Reshaping an antibody interface with protein O27280

The starting design is an antibody Fv that sits mainly on loops of its target, the protein with UniProt accession O27280. All structures and changes in binding described here come from computation, and none has been checked by experiment.

Target: MDSMNVPEVLEIKRIVEESESVKTFIFSWDFRREVRPGQFVMVWDFRDEKPMSVSLIDPVRSEIGISIRRVGEFTDRVHGLSEGDLLGIRGPYGRGFELMGRDILLVGGGIGMAPLAALADEATARGMRVDALVAARTADELLFLDRLEAAGVNISTCTDDGSCGFKGFAHERLLTLEENHDMAAVCGPEPMMFQVMRILDERDVPAQLSLERYMKCAVGICGQCCLDDTGFRVCAEGPVFWSQELSRVREFGRYRRDPAGRRVPW

Starting design: VH: QVQLQQSGPGLVKPSQTLSLTCAISGDSVSSDSAAWNWIRQSPSRGLEWLGRTYYTSKWYNDYAVSVKSRITINPDTSKNQFSLQLNSVTPEDTAVYYCAREYPGDYYGMDVWGQGTLVTVSS VL: QSVLTQPPSASGTPGQRVTISCSGSSSNIGSYYVYWYQQLPGTAPKLLIYGNNWRPSGVPDRFSGSKSGTSASLAITGLQAEDEADYYCQSYDSSLSGYVFGGGTKLTVL

Here is the predicted structure of the unmutated complex.
Amino acid sequence: MDSMNVPEVLEIKRIVEESESVKTFIFSWDFRREVRPGQFVMVWDFRDEKPMSVSLIDPVRSEIGISIRRVGEFTDRVHGLSEGDLLGIRGPYGRGFELMGRDILLVGGGIGMAPLAALADEATARGMRVDALVAARTADELLFLDRLEAAGVNISTCTDDGSCGFKGFAHERLLTLEENHDMAAVCGPEPMMFQVMRILDERDVPAQLSLERYMKCAVGICGQCCLDDTGFRVCAEGPVFWSQELSRVREFGRYRRDPAGRRVPW
Amino acid sequence: QVQLQQSGPGLVKPSQTLSLTCAISGDSVSSDSAAWNWIRQSPSRGLEWLGRTYYTSKWYNDYAVSVKSRITINPDTSKNQFSLQLNSVTPEDTAVYYCAREYPGDYYGMDVWGQGTLVTVSS
Amino acid sequence: QSVLTQPPSASGTPGQRVTISCSGSSSNIGSYYVYWYQQLPGTAPKLLIYGNNWRPSGVPDRFSGSKSGTSASLAITGLQAEDEADYYCQSYDSSLSGYVFGGGTKLTVL
């Protein structure tokens, strides 16, 4: 039996409040097991199990961090936990981000900054120049700014309401930025990622985008995470995809599917 | 600078116990960031991990399945060293034995090695 | 038999690029980090690569590691005479609950 496919019960070592609605839960981790930025874990609260992106990878302290936004019943229960409480973790799963070149652009919306924060740490440790465009609806929803600044990341911000940085959407801010990156990594609301992908494609910037879909097995068996048109399983072939892979997916950026498989608008 | 100095007899008779010691300078055997390993090398088997000892809230040992019934690795905090005992040896246990530090944590590999000790098992 | 499979030998001339493969399974390389060690004749192994592709301080940048699926590779560019050594890959194996090494590759510099 592969231990990665059975939840390991871990103690919450620390909790970091990133915003009013986002907490990072930190666990001890056996770094003989590989974990990469862009991969996800299944978090089990002994009632339900949900996929969450890894946001902190710290081999020096033997720690991983998982950032969770309060959006419903499961995440409300997890946000009610304290240091010393237990959660089940299985994984990591999925394809992580691949770094290339010397200059990387990160474009993150809301909680989508979580896996990009982990990628920023790796990129800076490898001596890359990192620019990050951090987007949210309001200033108090901008995530990881202090952490990114401490890592030496060059930060641009945008907010829908203009309360911090550029007033507008991430893709609008992106049009005003320099086009000299070797690659980009994008994670956030799917409509934002679609618009950002189009701009990056026109600029010939190789881009990787991290998608979210409903997941049940996380190992590619049940098909609940499949993309229309291609049959790619987000949990197996993704969640990180190259922009050229996504350009063939008409679903991307236009609609989503609920857990019963019905189309719903964005 | 961390150094590992090995000691112990180089000749052991079959069915007896192989016993080696690794003395640590520049670090502590009880460091909560390090694990202390024994590895052996022979022409027929190549490099073979035998086990490790390490301290967090208490002492732990991990042993290779192939030797688990015969091996003991013990720390000695007063002498700042750790030892290998391998019981009931046979000529197949003839090898160069190494101690090695794994630091920091499990991610960074075995960064410091002892000089090696050839142990011959022969009557 | 070694759990991780390496070619028993490799060769190259000074200045060339040489690669050394390391083949495993989902219970080791597929899920766990890969390490590489260099062993010069008559000496203990020396850590060359950790975490798939990181170099410790003091290891020249002409050494690089990579990993794809259940296989890993060590690349040496600008081959030099002092690179003549034995090279071992290492990982963890969940089915054996322990560290595992490749059988080693003797690199000859022609």

Antibody residues are marked HC (heavy chain) or LC (light chain) and numbered sequentially along each chain; unmarked residues belong to the target. LC Y33 lies along the target's F31–V35 loop, and LC Y32, LC Y92 and LC Y99 gather around R32. HC Y107 and HC Y108 cover the patch at P59 and V60, while LC W54 meets a helix.

The first candidate is HC D62E + LC W54R + LC S94Y. HC D62 only grazes R32, LC W54 rests against A125 and R126, and LC S94 has no stable contact. It is predicted to bind more weakly than the start, which remains the baseline. HC E62 gains a salt bridge to R32 and LC Y94 meets S3, but LC R54 puts positive charge beside R126, and HC Y108 leaves its patch. The costs appear to outweigh the gains.

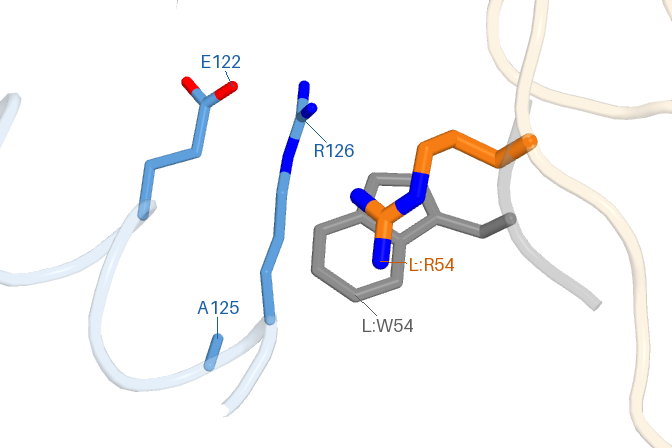
LC W54R, with the old side chain in gray, the new one in orange, and target E122, A125 and R126 in blue. Each close-up shows one of several predicted models, with close polar atoms joined by dashes; some don't hold up in repeat predictions, and the text doesn't count them.

Next, HC N61Y + LC W54R changes an asparagine with no lasting contact and the same helix-facing tryptophan. The pair is predicted to impair binding greatly and is discarded. The antibody cannot be placed reliably, so no contacts explain the loss.

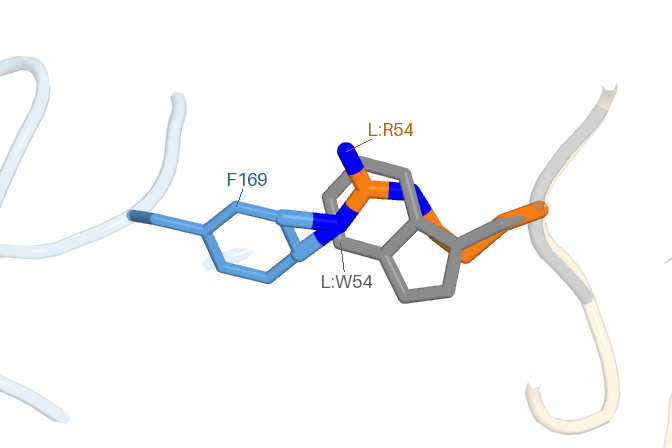
LC W54R and target F169, with the old binder overlaid on the new pose.

LC G51Y + LC N53D + LC W54R reworks one loop, where the glycine has no partner, the asparagine hydrogen-bonds to R126 and the tryptophan covers the helix. This candidate is predicted to bind far more weakly, and the baseline stands. LC Y51 reaches P59 as HC Y107 and HC Y108 lose it, suggesting that the added bulk displaces them. LC D53 hardly reaches R126, and LC R54 pairs with E122 but lies near the positive R36 and R126.

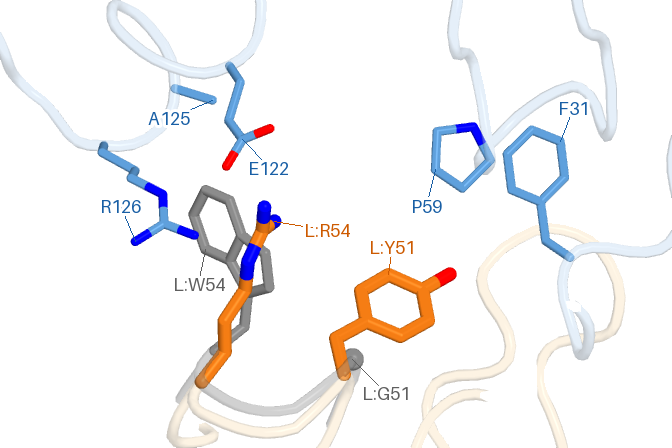
LC W54R and LC G51Y with target F31, P59, E122, A125 and R126.

LC Y32E + LC W54A + LC Y92D replaces rings that lie against R32 and R33, the helix, and R32, respectively. These substitutions are predicted to impair binding severely and are dropped. No dependable pose emerges, but acidic side chains near the arginines seemingly cannot make up for so much lost aromatic surface.

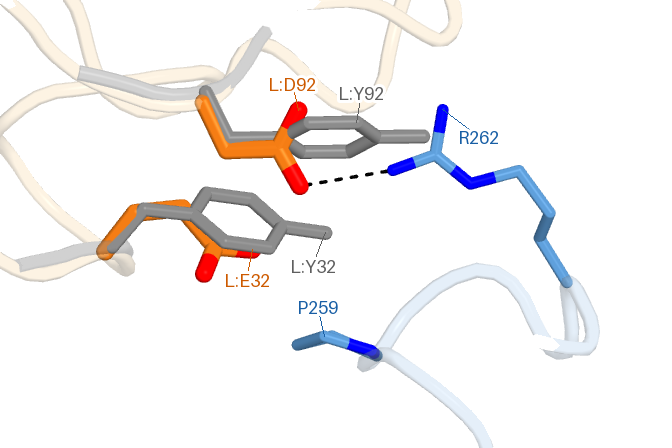
LC Y32E and LC Y92D with target P259 and R262, the old binder overlaid on the new pose.

HC G105R + LC W54R alters a glycine that brushes S62, along with the tryptophan on the helix. The candidate is predicted, with some doubt, to bind more weakly and is not kept. HC R105 only skims P59 and V60, which HC Y108 loses. LC R54 again sits near R126, and repulsion may explain why LC N53 loses its hydrogen bond there.

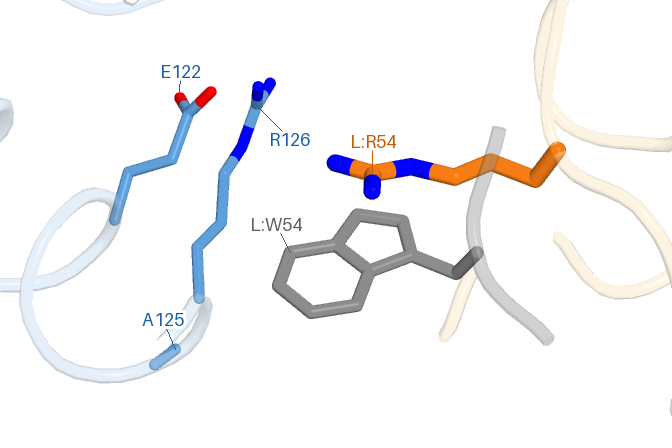
LC W54R with target E122, A125 and R126.

HC D62E alone lengthens the framework aspartate that grazes R32. It is predicted to improve binding and becomes the baseline. The extra methylene group probably brings the carboxylate within range for its new salt bridge with R32. In the first candidate, the accompanying substitutions evidently masked this benefit.

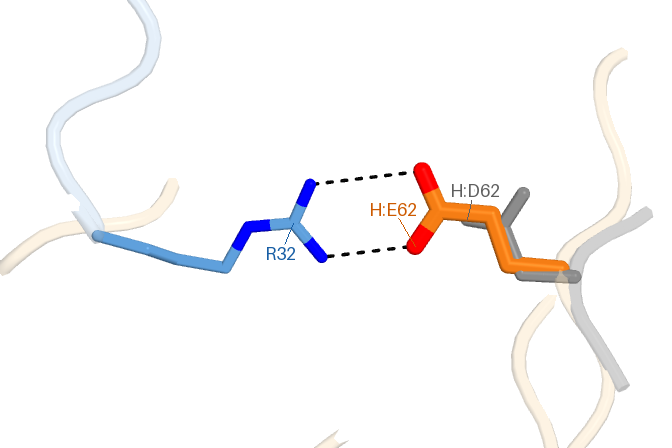
HC D62E with target R32.

The next candidate is HC G105R + HC D106S + LC N53D + LC W54R + LC S94N. HC D106 lies against R32 and near the negative D30, LC N53 and LC W54 hold the helix, and the other two lack stable contacts. It is predicted to bind slightly more tightly, and all five substitutions enter the baseline.

HC S106 hydrogen-bonds to D30 and touches F31, LC N94 hydrogen-bonds to S3 and touches M4, and HC R105 finds no partner. LC D53 forms a salt bridge with R126, perhaps offsetting the charge of LC R54, which now lies against that arginine. The same pair was part of a large predicted loss alongside LC G51Y, so context seems to matter, and no single substitution can take the credit.

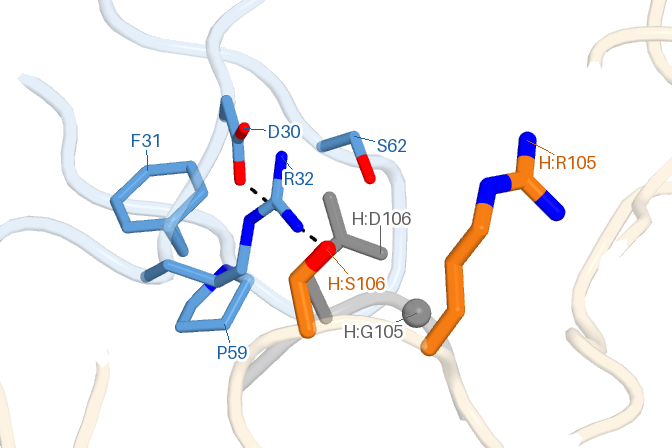
HC D106S and HC G105R with target D30, F31, R32, P59 and S62.

HC S106D + LC Q90L exchanges the serine bonded to D30 and a glutamine with no steady partner. It is predicted to impair binding and is set aside. HC D106 gains a salt bridge and a backbone hydrogen bond with R32, but faces the like charge of D30, and HC Y108 slips off P59. LC L90 stays off the target, though it could act indirectly by shifting the loops.

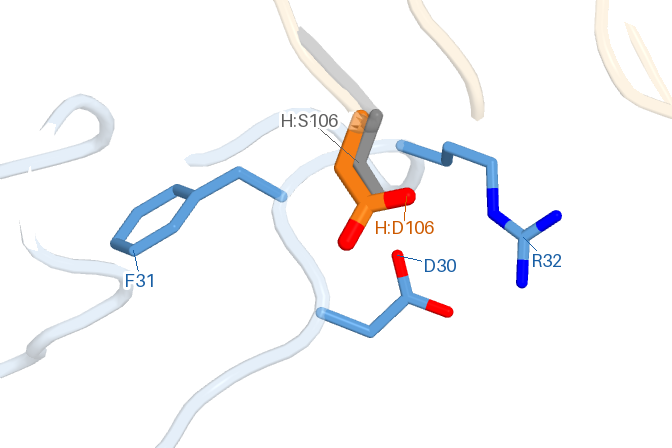
HC S106D with target D30, F31 and R32.

HC R105S + HC S106D replaces the unengaged arginine and the same serine. This version is predicted to bind slightly more weakly, leaving the baseline in place. HC S105 hydrogen-bonds to the P59 backbone and HC D106 pairs with R32, gains that may not quite repay trading a hydrogen bond to D30 for repulsion.

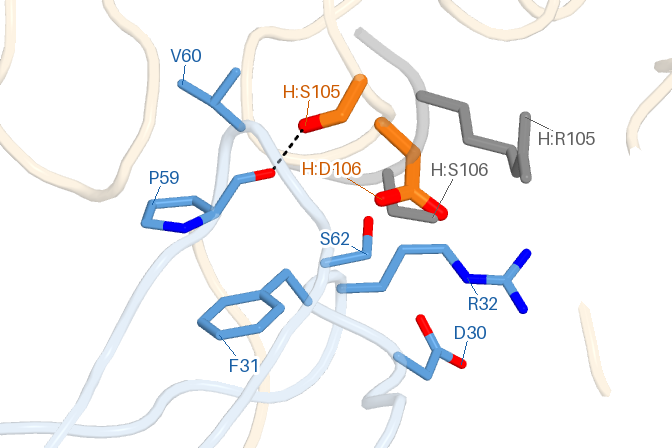
HC S106D and HC R105S with target D30, F31, R32, P59, V60 and S62.

In HC N61Y + HC Y103F + HC S106D, only the serine starts with contacts, to D30 and F31. Predicted binding is about unchanged, so the baseline stays. Neither new ring engages the target, although other contacts appear, including HC P104 against V60. At HC D106, attraction to R32 may roughly cancel repulsion from D30.

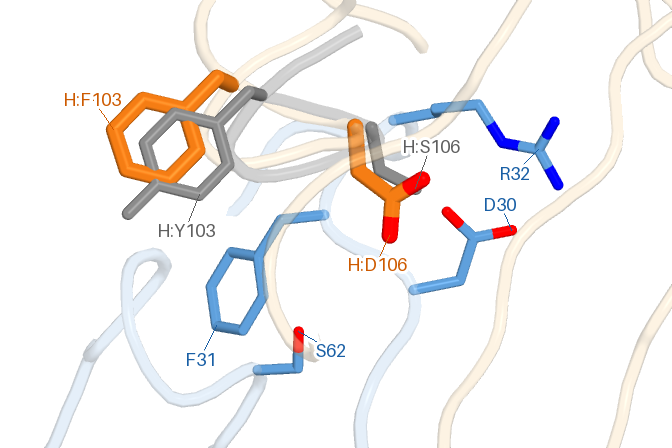
HC S106D and HC Y103F with target D30, F31, R32 and S62.

HC S33T + HC S106D + LC S31D + LC Y35W follows. HC S106 bonds to D30 and LC S31 to the E34 backbone, while HC S33 and LC Y35 have no stable contact. The candidate is predicted to bind slightly more tightly and becomes the baseline. LC W35 and LC Y33 now press against R32, with which HC D106 forms a salt bridge. LC D31 keeps the backbone bond, and HC T33 brushes V60. Fuller enclosure of R32 is a plausible reason for the gain, though no substitution is isolated.

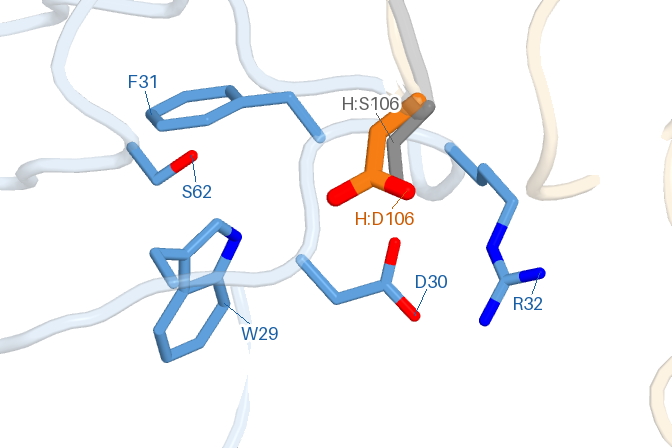
HC S106D with target W29, D30, F31, R32 and S62.

HC P104W + LC D31N + LC N52K changes a proline that skims V60 and two residues hydrogen-bonded to E34. It is predicted to bind far more weakly and is rejected. With no reliable pose, the cause is uncertain: removing proline could reshape the heavy-chain loop, or lysine could fit poorly beside E34 despite its complementary charge.

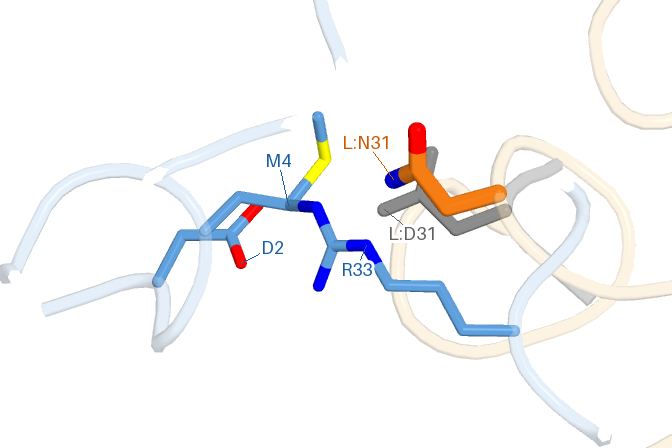
LC D31N with target D2, M4 and R33.

HC T33S + HC N61Y + HC Y103F alters the threonine brushing V60 and two residues without steady contacts. The prediction is essentially no change in binding, and the baseline holds. HC S33 still brushes V60 and neither ring finds a partner, which suggests that these positions are peripheral.

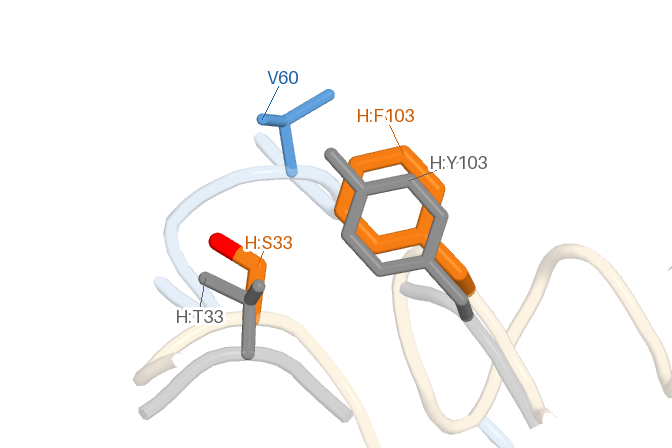
HC T33S and HC Y103F with target V60.

HC T33S + LC D31S + LC W35F changes residues that meet V60, the E34 backbone and R32, respectively. It is predicted to bind about as tightly and is not adopted. LC S31 keeps the backbone bond, which needs no particular side chain. LC F35 loses R32 while LC Y32 gains M4, so the tryptophan contact appears dispensable here.

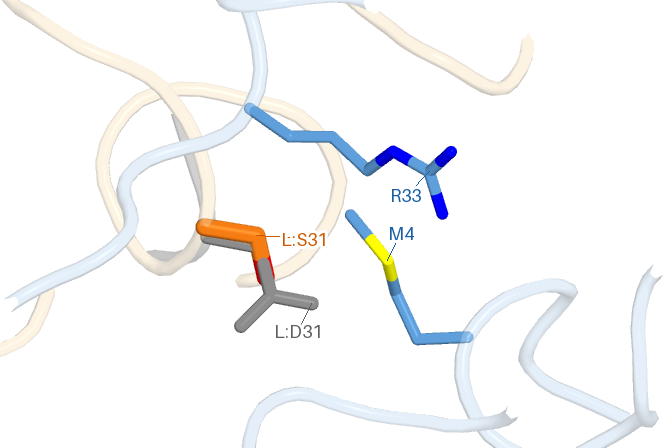
LC D31S with target M4 and R33.

HC N61Y alone replaces an asparagine with no stable contact. Predicted binding stays level, and the baseline is retained. The tyrosine also misses the target, suggesting that it was not by itself responsible for the second candidate's loss, although the baseline was different then.

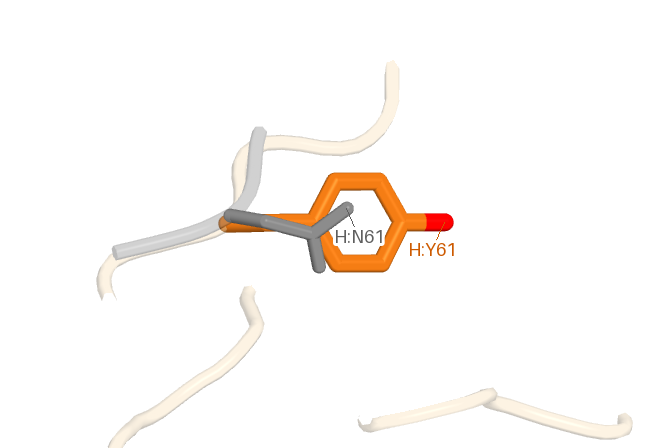
HC N61Y, with no target residue near enough to draw.

The best design therefore carries HC S33T + HC D62E + HC G105R + LC S31D + LC Y35W + LC N53D + LC W54R + LC S94N. It is predicted to bind far more tightly than the start, with a confidently modelled interface.

Final design: VH: QVQLQQSGPGLVKPSQTLSLTCAISGDSVSSDTAAWNWIRQSPSRGLEWLGRTYYTSKWYNEYAVSVKSRITINPDTSKNQFSLQLNSVTPEDTAVYYCAREYPRDYYGMDVWGQGTLVTVSS VL: QSVLTQPPSASGTPGQRVTISCSGSSSNIGDYYVWWYQQLPGTAPKLLIYGNDRRPSGVPDRFSGSKSGTSASLAITGLQAEDEADYYCQSYDNSLSGYVFGGGTKLTVL

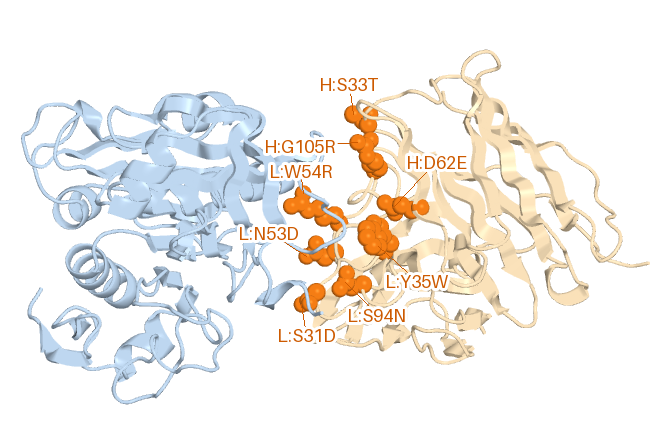
The whole complex, with the target pale blue, the binder pale orange and side chains that differ from the start as orange spheres.

The predictions favor a binder that surrounds R32 with aromatic rings (LC Y32, LC Y33, LC Y92, LC Y99 and optionally LC W35) and reaches it with an acid. HC E62 is the only substitution predicted to help in isolation, while HC 106 accepts either serine, which suits D30, or aspartate, which suits R32. The favored designs also hold E34 through LC N52, LC K67 and the backbone of LC 31, and keep HC Y107 and HC Y108 on the nonpolar patch at P59 and V60.

At R126, the predictions favor tryptophan at LC 54, or arginine supported by a salt bridge from LC D53. They disfavor that arginine without its acidic neighbor, removal of the rings around R32, bulk at LC 51, and HC P104W together with LC N52K, although each warning rests on combined substitutions.